# A helical minibinder against a Nitrosopumilaceae polyketide cyclase-like protein

The target is a Nitrosopumilaceae protein, or possibly one domain of it, annotated as a member of the polyketide cyclase / dehydrase and lipid transport family. Its binding site is formed by helices, strands and connecting loops, with hydrophobic side chains lying among charged ones.

Target sequence: MQISHSEQINATFEILWILLLDKVQHPDNTIKEITHVEVLQKYDDGILRQMHTLGMTIRERITIDEQNKIIRFDLIENPMFTGYFINKIEDSDEKLTLIYEQNWIPITPQARELETKFPQILIKGVQEMKELAEKQ

The starting design is a 93-residue minibinder with three helices.

Starting sequence: DDDDDDDEDEEIKELQRRAARLFSLLLRRSDSNGSESVKELIEALYDLYQDAFKEYEKAKKSGDKKKRKKARSNLKQLLIFFMFIMFYILRSQ

In silico complex, binder last:
């Protein structure tokens, strides 16, 4: 399922970009104590990141394109989905817009059954980043 | 002997404990930000888990080794899926 949500952000590009980059390197405070983050490989355009928590491993190829204002997360060897997640900023003289795009293709029937819930989770994700950026 | 079955039952119990811990962390965060969409996803996951668990218990009581193995694998995959989705929610928000 391919889904997208966008919101206008009342903050500077620099603030929003720094916050998006911070999420690449730091797990959420809720899970920080139980999560180990590893950079398995560095590339000119990003990293291969592995997170290990509660016996589960999540591996992503992360591409950071500051010129186009895009951070892309590709799922690597994930048993439930294939695909990508994108953070994108559209920056104009009068308007800053944050866009999240997600295109995850389910591998299992259980993943396919639950993907209809993902649009509202995506909307909430953009709204929380909006709130965080506007409080800086 | 059925020692392998006992070991795999303990693996299921360990996965259940891990999923429950992540679920508790997610609920505490959701209570603080009041997300109804996260609650709806969690409830859907829990319903799927209950169905899979009922099928596993039924297969276990039947004495059919093939059915038990299949139901155990399905339950294990679903528990791993739950942990991935709950972690995805925490990371995205």
């Amino acid at each position: 399922m391919q889904i997208s949500h966008s919101e206008q952000i009342n903050a500077t590009f620099e603030i929003l970009w720094i916050l998006l980059l911070d999420k690449v390197q730091h797990p959420d405070n809720t899970i920080k104590e139980i999560t180990h983050v590893e950079v398995l490989q560095k590339y000119d355009d990003g990293i291969l990141r592995q997170m290990h928590t509660l016996g589960m491993t999540i591996r992503e190829r992360i591409t950071i394109d500051e010129q186009n204002k895009i951070i892309r997360f590709d799922l690597i060897e994930n048993p439930m989905f294939t695909g990508y997640f994108i953070n994108k900023i559209e920056d104009s003289d009068e308007k800053l817009t944050l866009i999240y795009e997600q295109n995850w293709i389910p591998i299992t029937p259980q993943a396919r059954e639950l993907e209809t819930k993902f649009p509202q989770i995506l909307i909430k994700g953009v709204q929380e980043m909006k709130e965080l950026a506007e409080k800086q | 002997d059925d020692d392998d079955d006992d070991d795999e039952d303990e693996e299921i119990k360990e996965l259940q404990r891990r999923a429950a811990r992540l679920f508790s962390l997610l609920l505490r965060r959701s209570d603080s930000n009041g997300s109804e969409s996260v609650k709806e996803l969690i409830e859907a996951l829990y319903d799927l888990y209950q169905d899979a668990f009922k099928e596993y218990e039924k297969a276990k009581k039947s004495g059919d080794k093939k059915k038990r193995k299949k139901a155990r694998s399905n339950l294990k995959q679903l528990l791993i899926f739950f942990m991935f989705i709950m972690f995805y929610i925490l990371r995205s928000q």

All structures and effects on binding are computed, not measured, and reflect how a structure prediction model judges the interface. Each variant is compared with the parent sequence, meaning the best design up to that point.

## Helices 1 and 2 and the binder's C-terminus

R29L and L90Y together sharply reduce predicted binding. In the parent sequence, binder Arg29 forms salt bridges with target Asp28 and Glu128, while binder Leu90 lies against target Thr30 and Ile31. The variant cannot be placed reliably on the target. Lost charge pairing or crowding by the tyrosine could be responsible, but the pair does not separate the two.

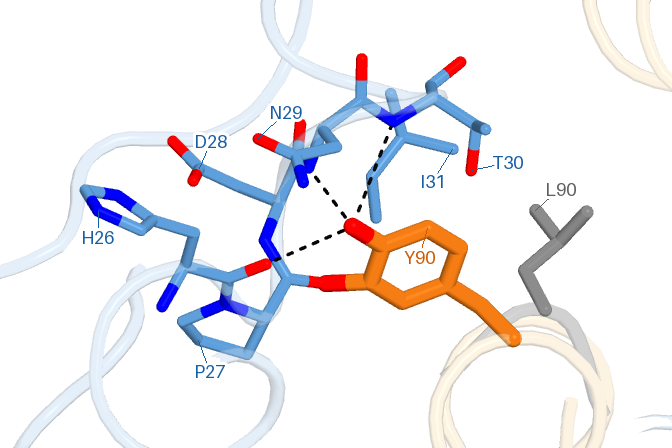
L90Y beside target Asp28, Thr30 and Ile31, with the old side chain in gray, the new one in orange and target residues in blue. In every panel, a dashed line is a polar contact in that particular model; only those that persist from model to model count as bonds in the text.

With L45F, predicted affinity is lower. Binder Leu45, in helix 2, makes a hydrophobic contact with target Leu114, and the phenylalanine variant has no dependable bound structure. A rigid ring may be too bulky for this meeting of two helices.

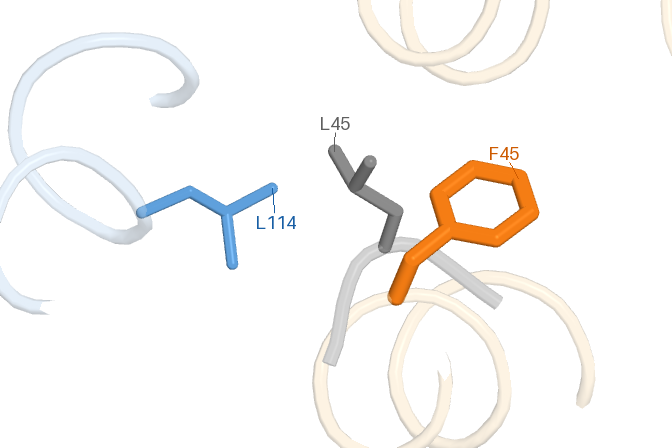
L45F next to target Leu114.

L41P is disfavored by the calculation. Binder Leu41 rests against target Leu114, Lys117 and Ile121, whereas the proline variant's position on the target is uncertain. Proline has less reach and lacks the backbone NH needed for helical hydrogen bonding, so it probably disturbs helix 2 as well as the contact.

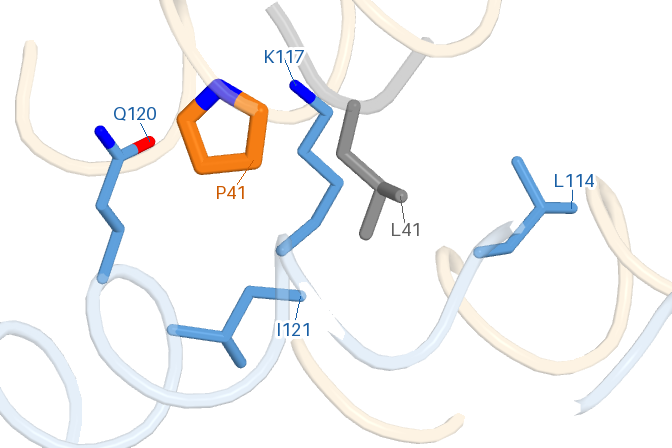
L41P with target Leu114, Lys117, Gln120 and Ile121.

Q93H decreases predicted affinity. The binder's last residue, Gln93, only grazes the target around Lys23, Lys124 and Glu128, yet histidine leaves the model unsure of the complex. Such light contacts do not explain the result.

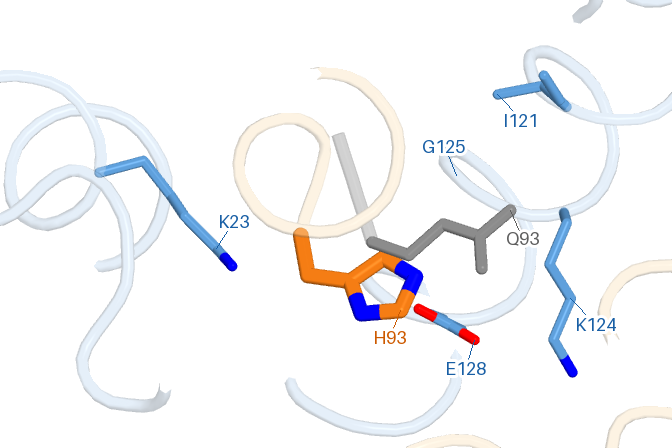
Q93H near target Lys23, Lys124 and Glu128.

## Around target Thr30, Gln120 and Trp104

The variant with L25I and L78F is expected to be a weaker binder. Binder Leu25 in helix 1 contacts target Thr30, and binder Leu78 in helix 3 contacts target Gln110. The new isoleucine only skims target Ile31 and Ile34, the phenylalanine scarcely meets Gln110, and binder Arg29 loses its salt bridge to target Asp28. Both replacements are hydrophobic, so a poorer fit in shape is plausible, though either could be the cause.

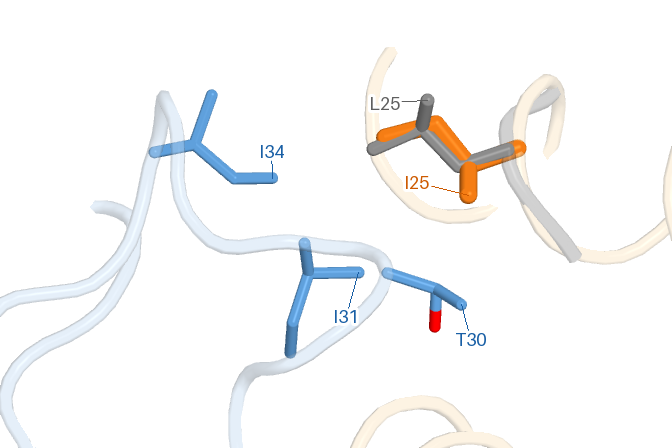
L25I with target Thr30, Ile31 and Ile34.

Predicted affinity falls steeply with S37R. Binder Ser37, in helix 2, sits against target Gln120, and no credible complex emerges with arginine. The long, positive side chain may be repelled by nearby target lysines such as Lys124.

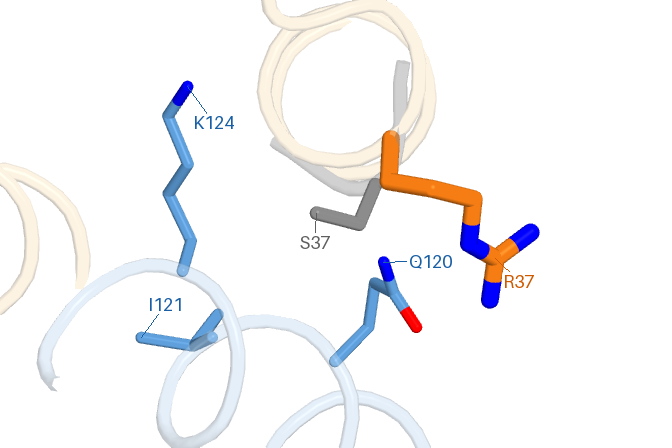
S37R facing target Gln120, Ile121 and Lys124.

Y88I is strongly disfavored by the calculation. Binder Tyr88, in helix 3, hydrogen bonds to target Gln102 and lies against target Trp104 and Ile121. The isoleucine variant has no well-defined binding mode. Isoleucine lacks the hydroxyl and branches close to the backbone, which may keep it from following the tyrosine into this hydrophobic space.

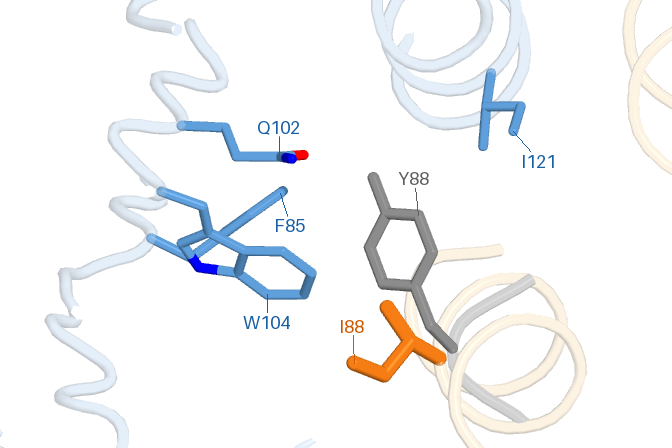
Y88I among target Phe85, Gln102, Trp104 and Ile121.

Combining N33R with L90F reduces predicted binding. The substitutions replace binder Asn33, which hydrogen bonds to target Glu128, and binder Leu90, beside target Thr30 and Ile31. Arginine could in principle pair with the glutamate, but the model finds no convincing arrangement. Aromatic residues at 90 may fit poorly, although neither is tested alone. The starting design remains the parent sequence.

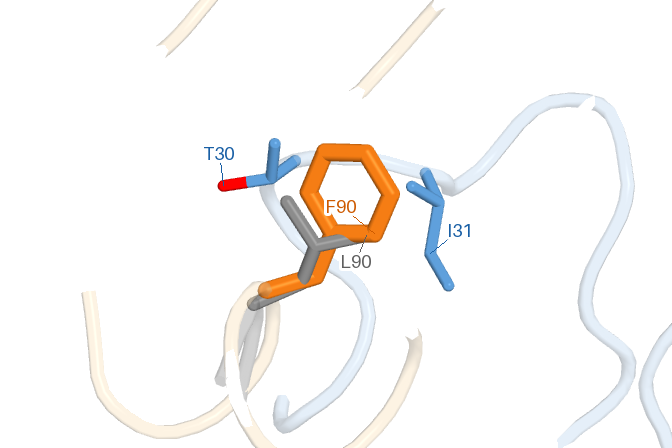
L90F beside target Thr30 and Ile31.

## Helix 3 and its neighbors

F81A improves predicted binding. Binder Phe81, in helix 3, touches target Met80, Phe81, Gln110, Ala111 and Leu114, and alanine keeps only the Met80 contact. Binder Ile85 now reaches target Leu114, while binder Arg29 exchanges its salt bridges for a hydrogen bond to target Thr30. The ring may have been wedging the surfaces apart, in which case its many contacts reflected crowding more than fit. This variant becomes the parent sequence.

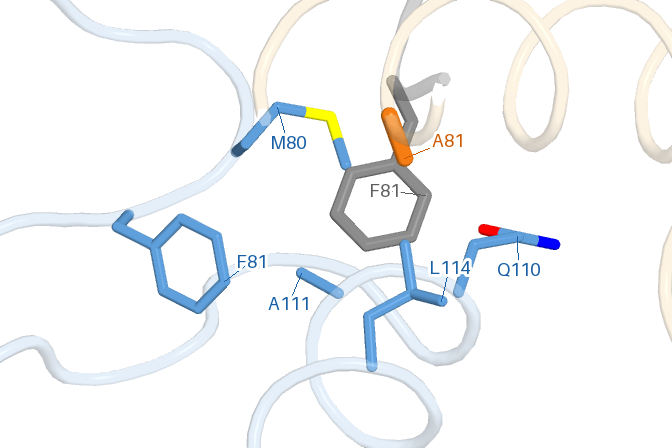
F81A with target Met80, Phe81, Gln110, Ala111 and Leu114.

F84Y leaves predicted binding essentially unchanged. Like the phenylalanine, binder Tyr84 lies against target Met56 and Ile58, and it adds contacts with target Asn78 and Pro79 and a hydrogen bond to the backbone of target Thr57. Elsewhere, binder Arg18 loses its hydrogen bond to the backbone of target Leu54, which may offset the gain. The parent sequence keeps Phe84.

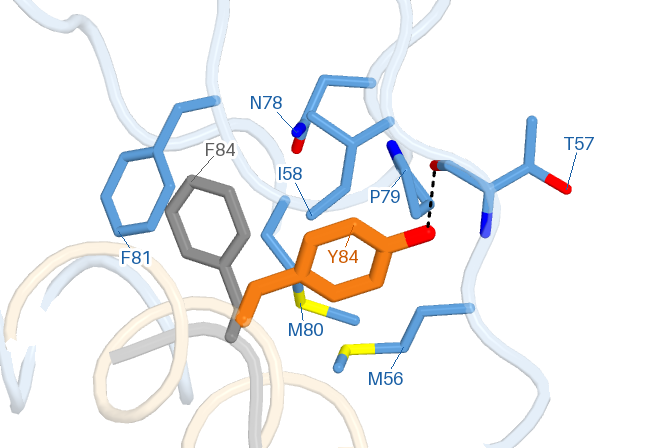
F84Y with target Met56, Thr57, Ile58, Asn78 and Pro79.

N74Q gives a lower predicted affinity. Binder Asn74 hydrogen bonds to target Gln110, but glutamine only brushes that residue. The amide is the same, so the extra methylene probably carries it out of position.

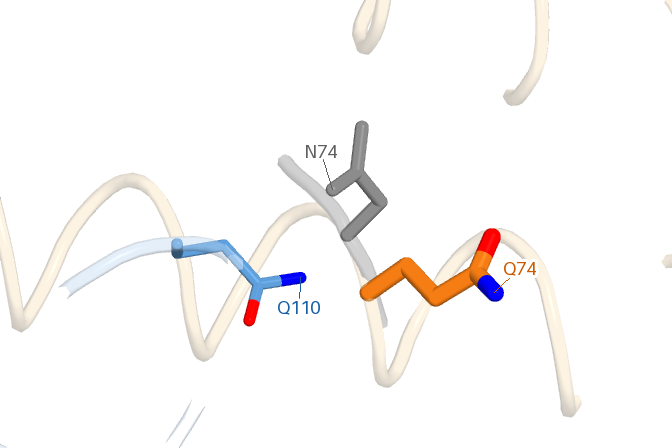
N74Q opposite target Gln110.

With L41I and Y88L together, predicted binding stays about the same, and the pair is not carried forward. Binder residue 41 keeps target Lys117 and trades Ile121 for Gln120. Binder Leu88 gives up the hydrogen bond to target Gln102 and the contacts with Phe85 and Ile121, but holds Trp104 and gains Phe118. Tyrosine is therefore not indispensable in this background. Leucine branches farther from the backbone than isoleucine and may fit position 88 better, although L41I could be masking a cost.

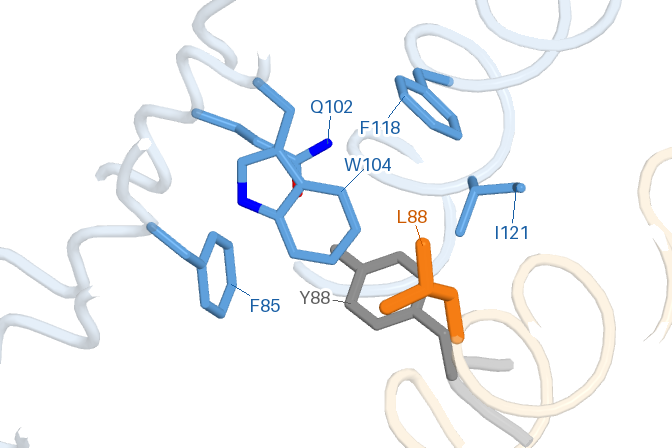
Y88L among target Phe85, Gln102, Trp104, Phe118 and Ile121.

Predicted affinity decreases when F84M is paired with R91Q. Binder Met84 touches target Asn78 in place of the ring's contacts with Met56 and Ile58. Binder Arg91 has a salt bridge with target Glu60 but also lies near the positive target Arg49, and glutamine replaces both interactions with a hydrogen bond to Arg49. The lost aromatic packing is a plausible cause, though neither substitution is isolated.

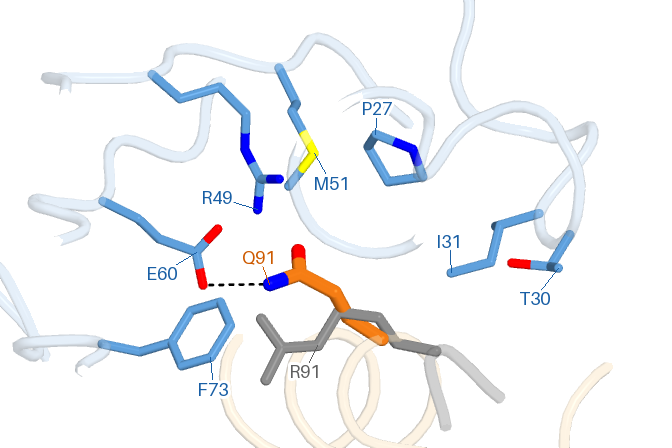
R91Q near target Arg49, Met51 and Glu60.

## Helix 2 and the C-terminal half of helix 3

Predicted affinity increases when S37E is paired with R91Q. Binder residue 37 leaves target Gln120 and makes no consistent contact as glutamate. Binder Gln91 this time hydrogen bonds to the backbone of target Asp28 and lies against Ile31, and binder Arg29 regains its salt bridge with Asp28. Relief of repulsion from target Arg49 may help, as may a negative charge near the target's lysines, but the credit cannot be divided. Both substitutions enter the parent sequence.

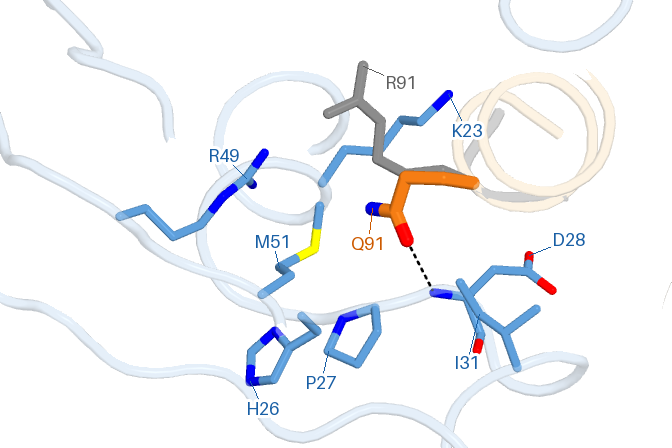
R91Q with target Asp28, Ile31 and Arg49.

S92I reduces predicted binding. Binder Ser92, at the end of helix 3, makes only glancing contact with target Lys23. Isoleucine adds a backbone hydrogen bond to that residue and contacts with target Phe85, Tyr100, Leu122 and Gly125, while the salt bridge from binder Arg29 to target Asp28 disappears. The local gains do not explain the outcome, but accommodating the larger side chain may shift the rest of the interface.

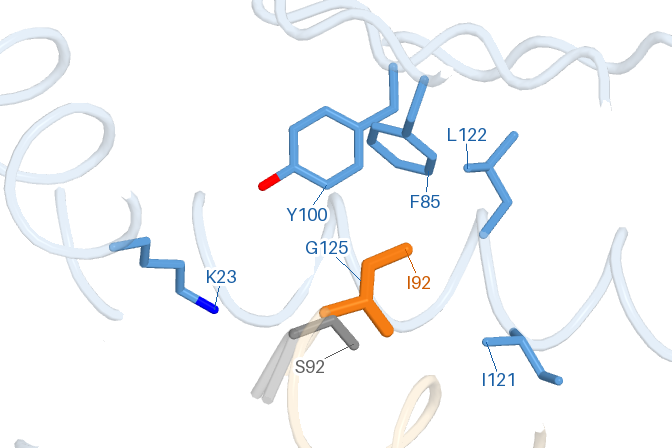
S92I with target Lys23, Phe85, Tyr100, Leu122 and Gly125.

L41I on its own is favored by the calculation and joins the parent sequence. Binder Ile41 meets target Lys117 and Ile121 just as leucine does, and elsewhere binder Leu25 loses touch with target Thr30. The contacts offer no clear explanation, though a subtly better fit between the helices is possible.

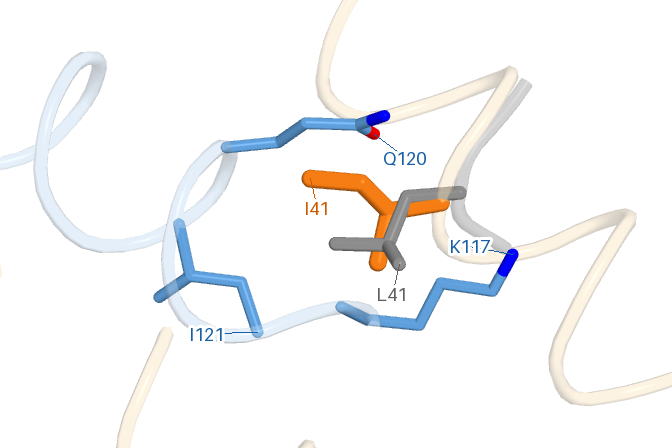
L41I against target Lys117, Gln120 and Ile121.

The variant with L48V and F84Y is expected to be a stronger binder. Binder Val48, in helix 2, keeps leucine's contact with target Glu113 and adds Leu114. Binder Tyr84 trades target Met80, Phe81 and Trp104 for Met56, Asn78 and Pro79, retains Ile58, and again hydrogen bonds to the Thr57 backbone. F84Y alone was neutral in an earlier parent sequence, so the gain could come from valine, the combination or the changed background. Both substitutions are kept.

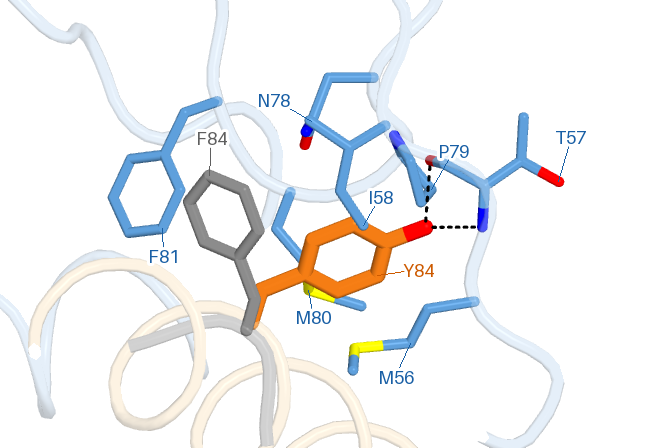
F84Y with target Met56, Thr57, Ile58, Asn78, Pro79, Met80 and Phe81.

V48M lowers predicted affinity, so valine stays. Binder Met48 touches the same target residues, Glu113 and Leu114, but binder Leu45 and Leu78 both lose contact with Leu114. The longer side chain may hold its neighbors away from the target helix.

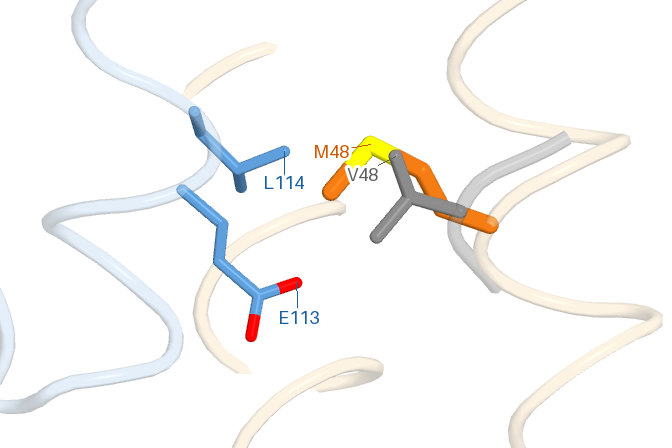
V48M beside target Glu113 and Leu114.

## The whole interface

The best design carries S37E, L41I, L48V, F81A, F84Y and R91Q. Its predicted binding is greatly improved over the starting design, and its interface is modeled with confidence.

Final sequence: DDDDDDDEDEEIKELQRRAARLFSLLLRRSDSNGSEEVKEIIEALYDVYQDAFKEYEKAKKSGDKKKRKKARSNLKQLLIAFMYIMFYILQSQ

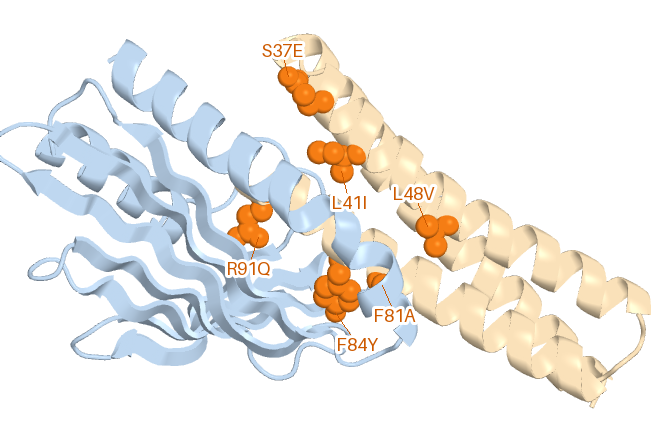
The final complex, with the target in pale blue, the binder in pale orange and side chains that differ from the start as orange spheres.

The predictions favor a hydrophobic core built on binder helix 3. Binder Tyr84 and Phe87 cover the target surface around Met56 and Ile58, while Ile85 and Tyr88 reach target Phe118 and its neighbors. Position 81 does better with alanine than phenylalanine. Position 84 accepts either ring tested, and position 88 suits tyrosine or possibly leucine, but not isoleucine.

Along the target helix bearing Leu114 and Ile121, the calculations prefer compact aliphatic side chains: binder Ile41, Leu45 and Val48. At the polar rim, the best design retains hydrogen bonds from binder Asn74 to target Gln110 and from binder Arg18 to the target Leu54 backbone, along with the salt bridge from binder Arg29 to target Asp28. Glutamate at 37 and glutamine at 91 are favored as a pair, though neither has a steady contact in the final model.

The predictions argue against arginine at binder position 37, proline at 41, histidine at 93, and larger residues such as Phe45, Met48, Gln74 and Ile92. Aromatic residues at 90 are also suspect, on the evidence of paired substitutions only. Overall, side chains that fit without displacing their neighbors appear to serve this target better than those that simply touch more of it.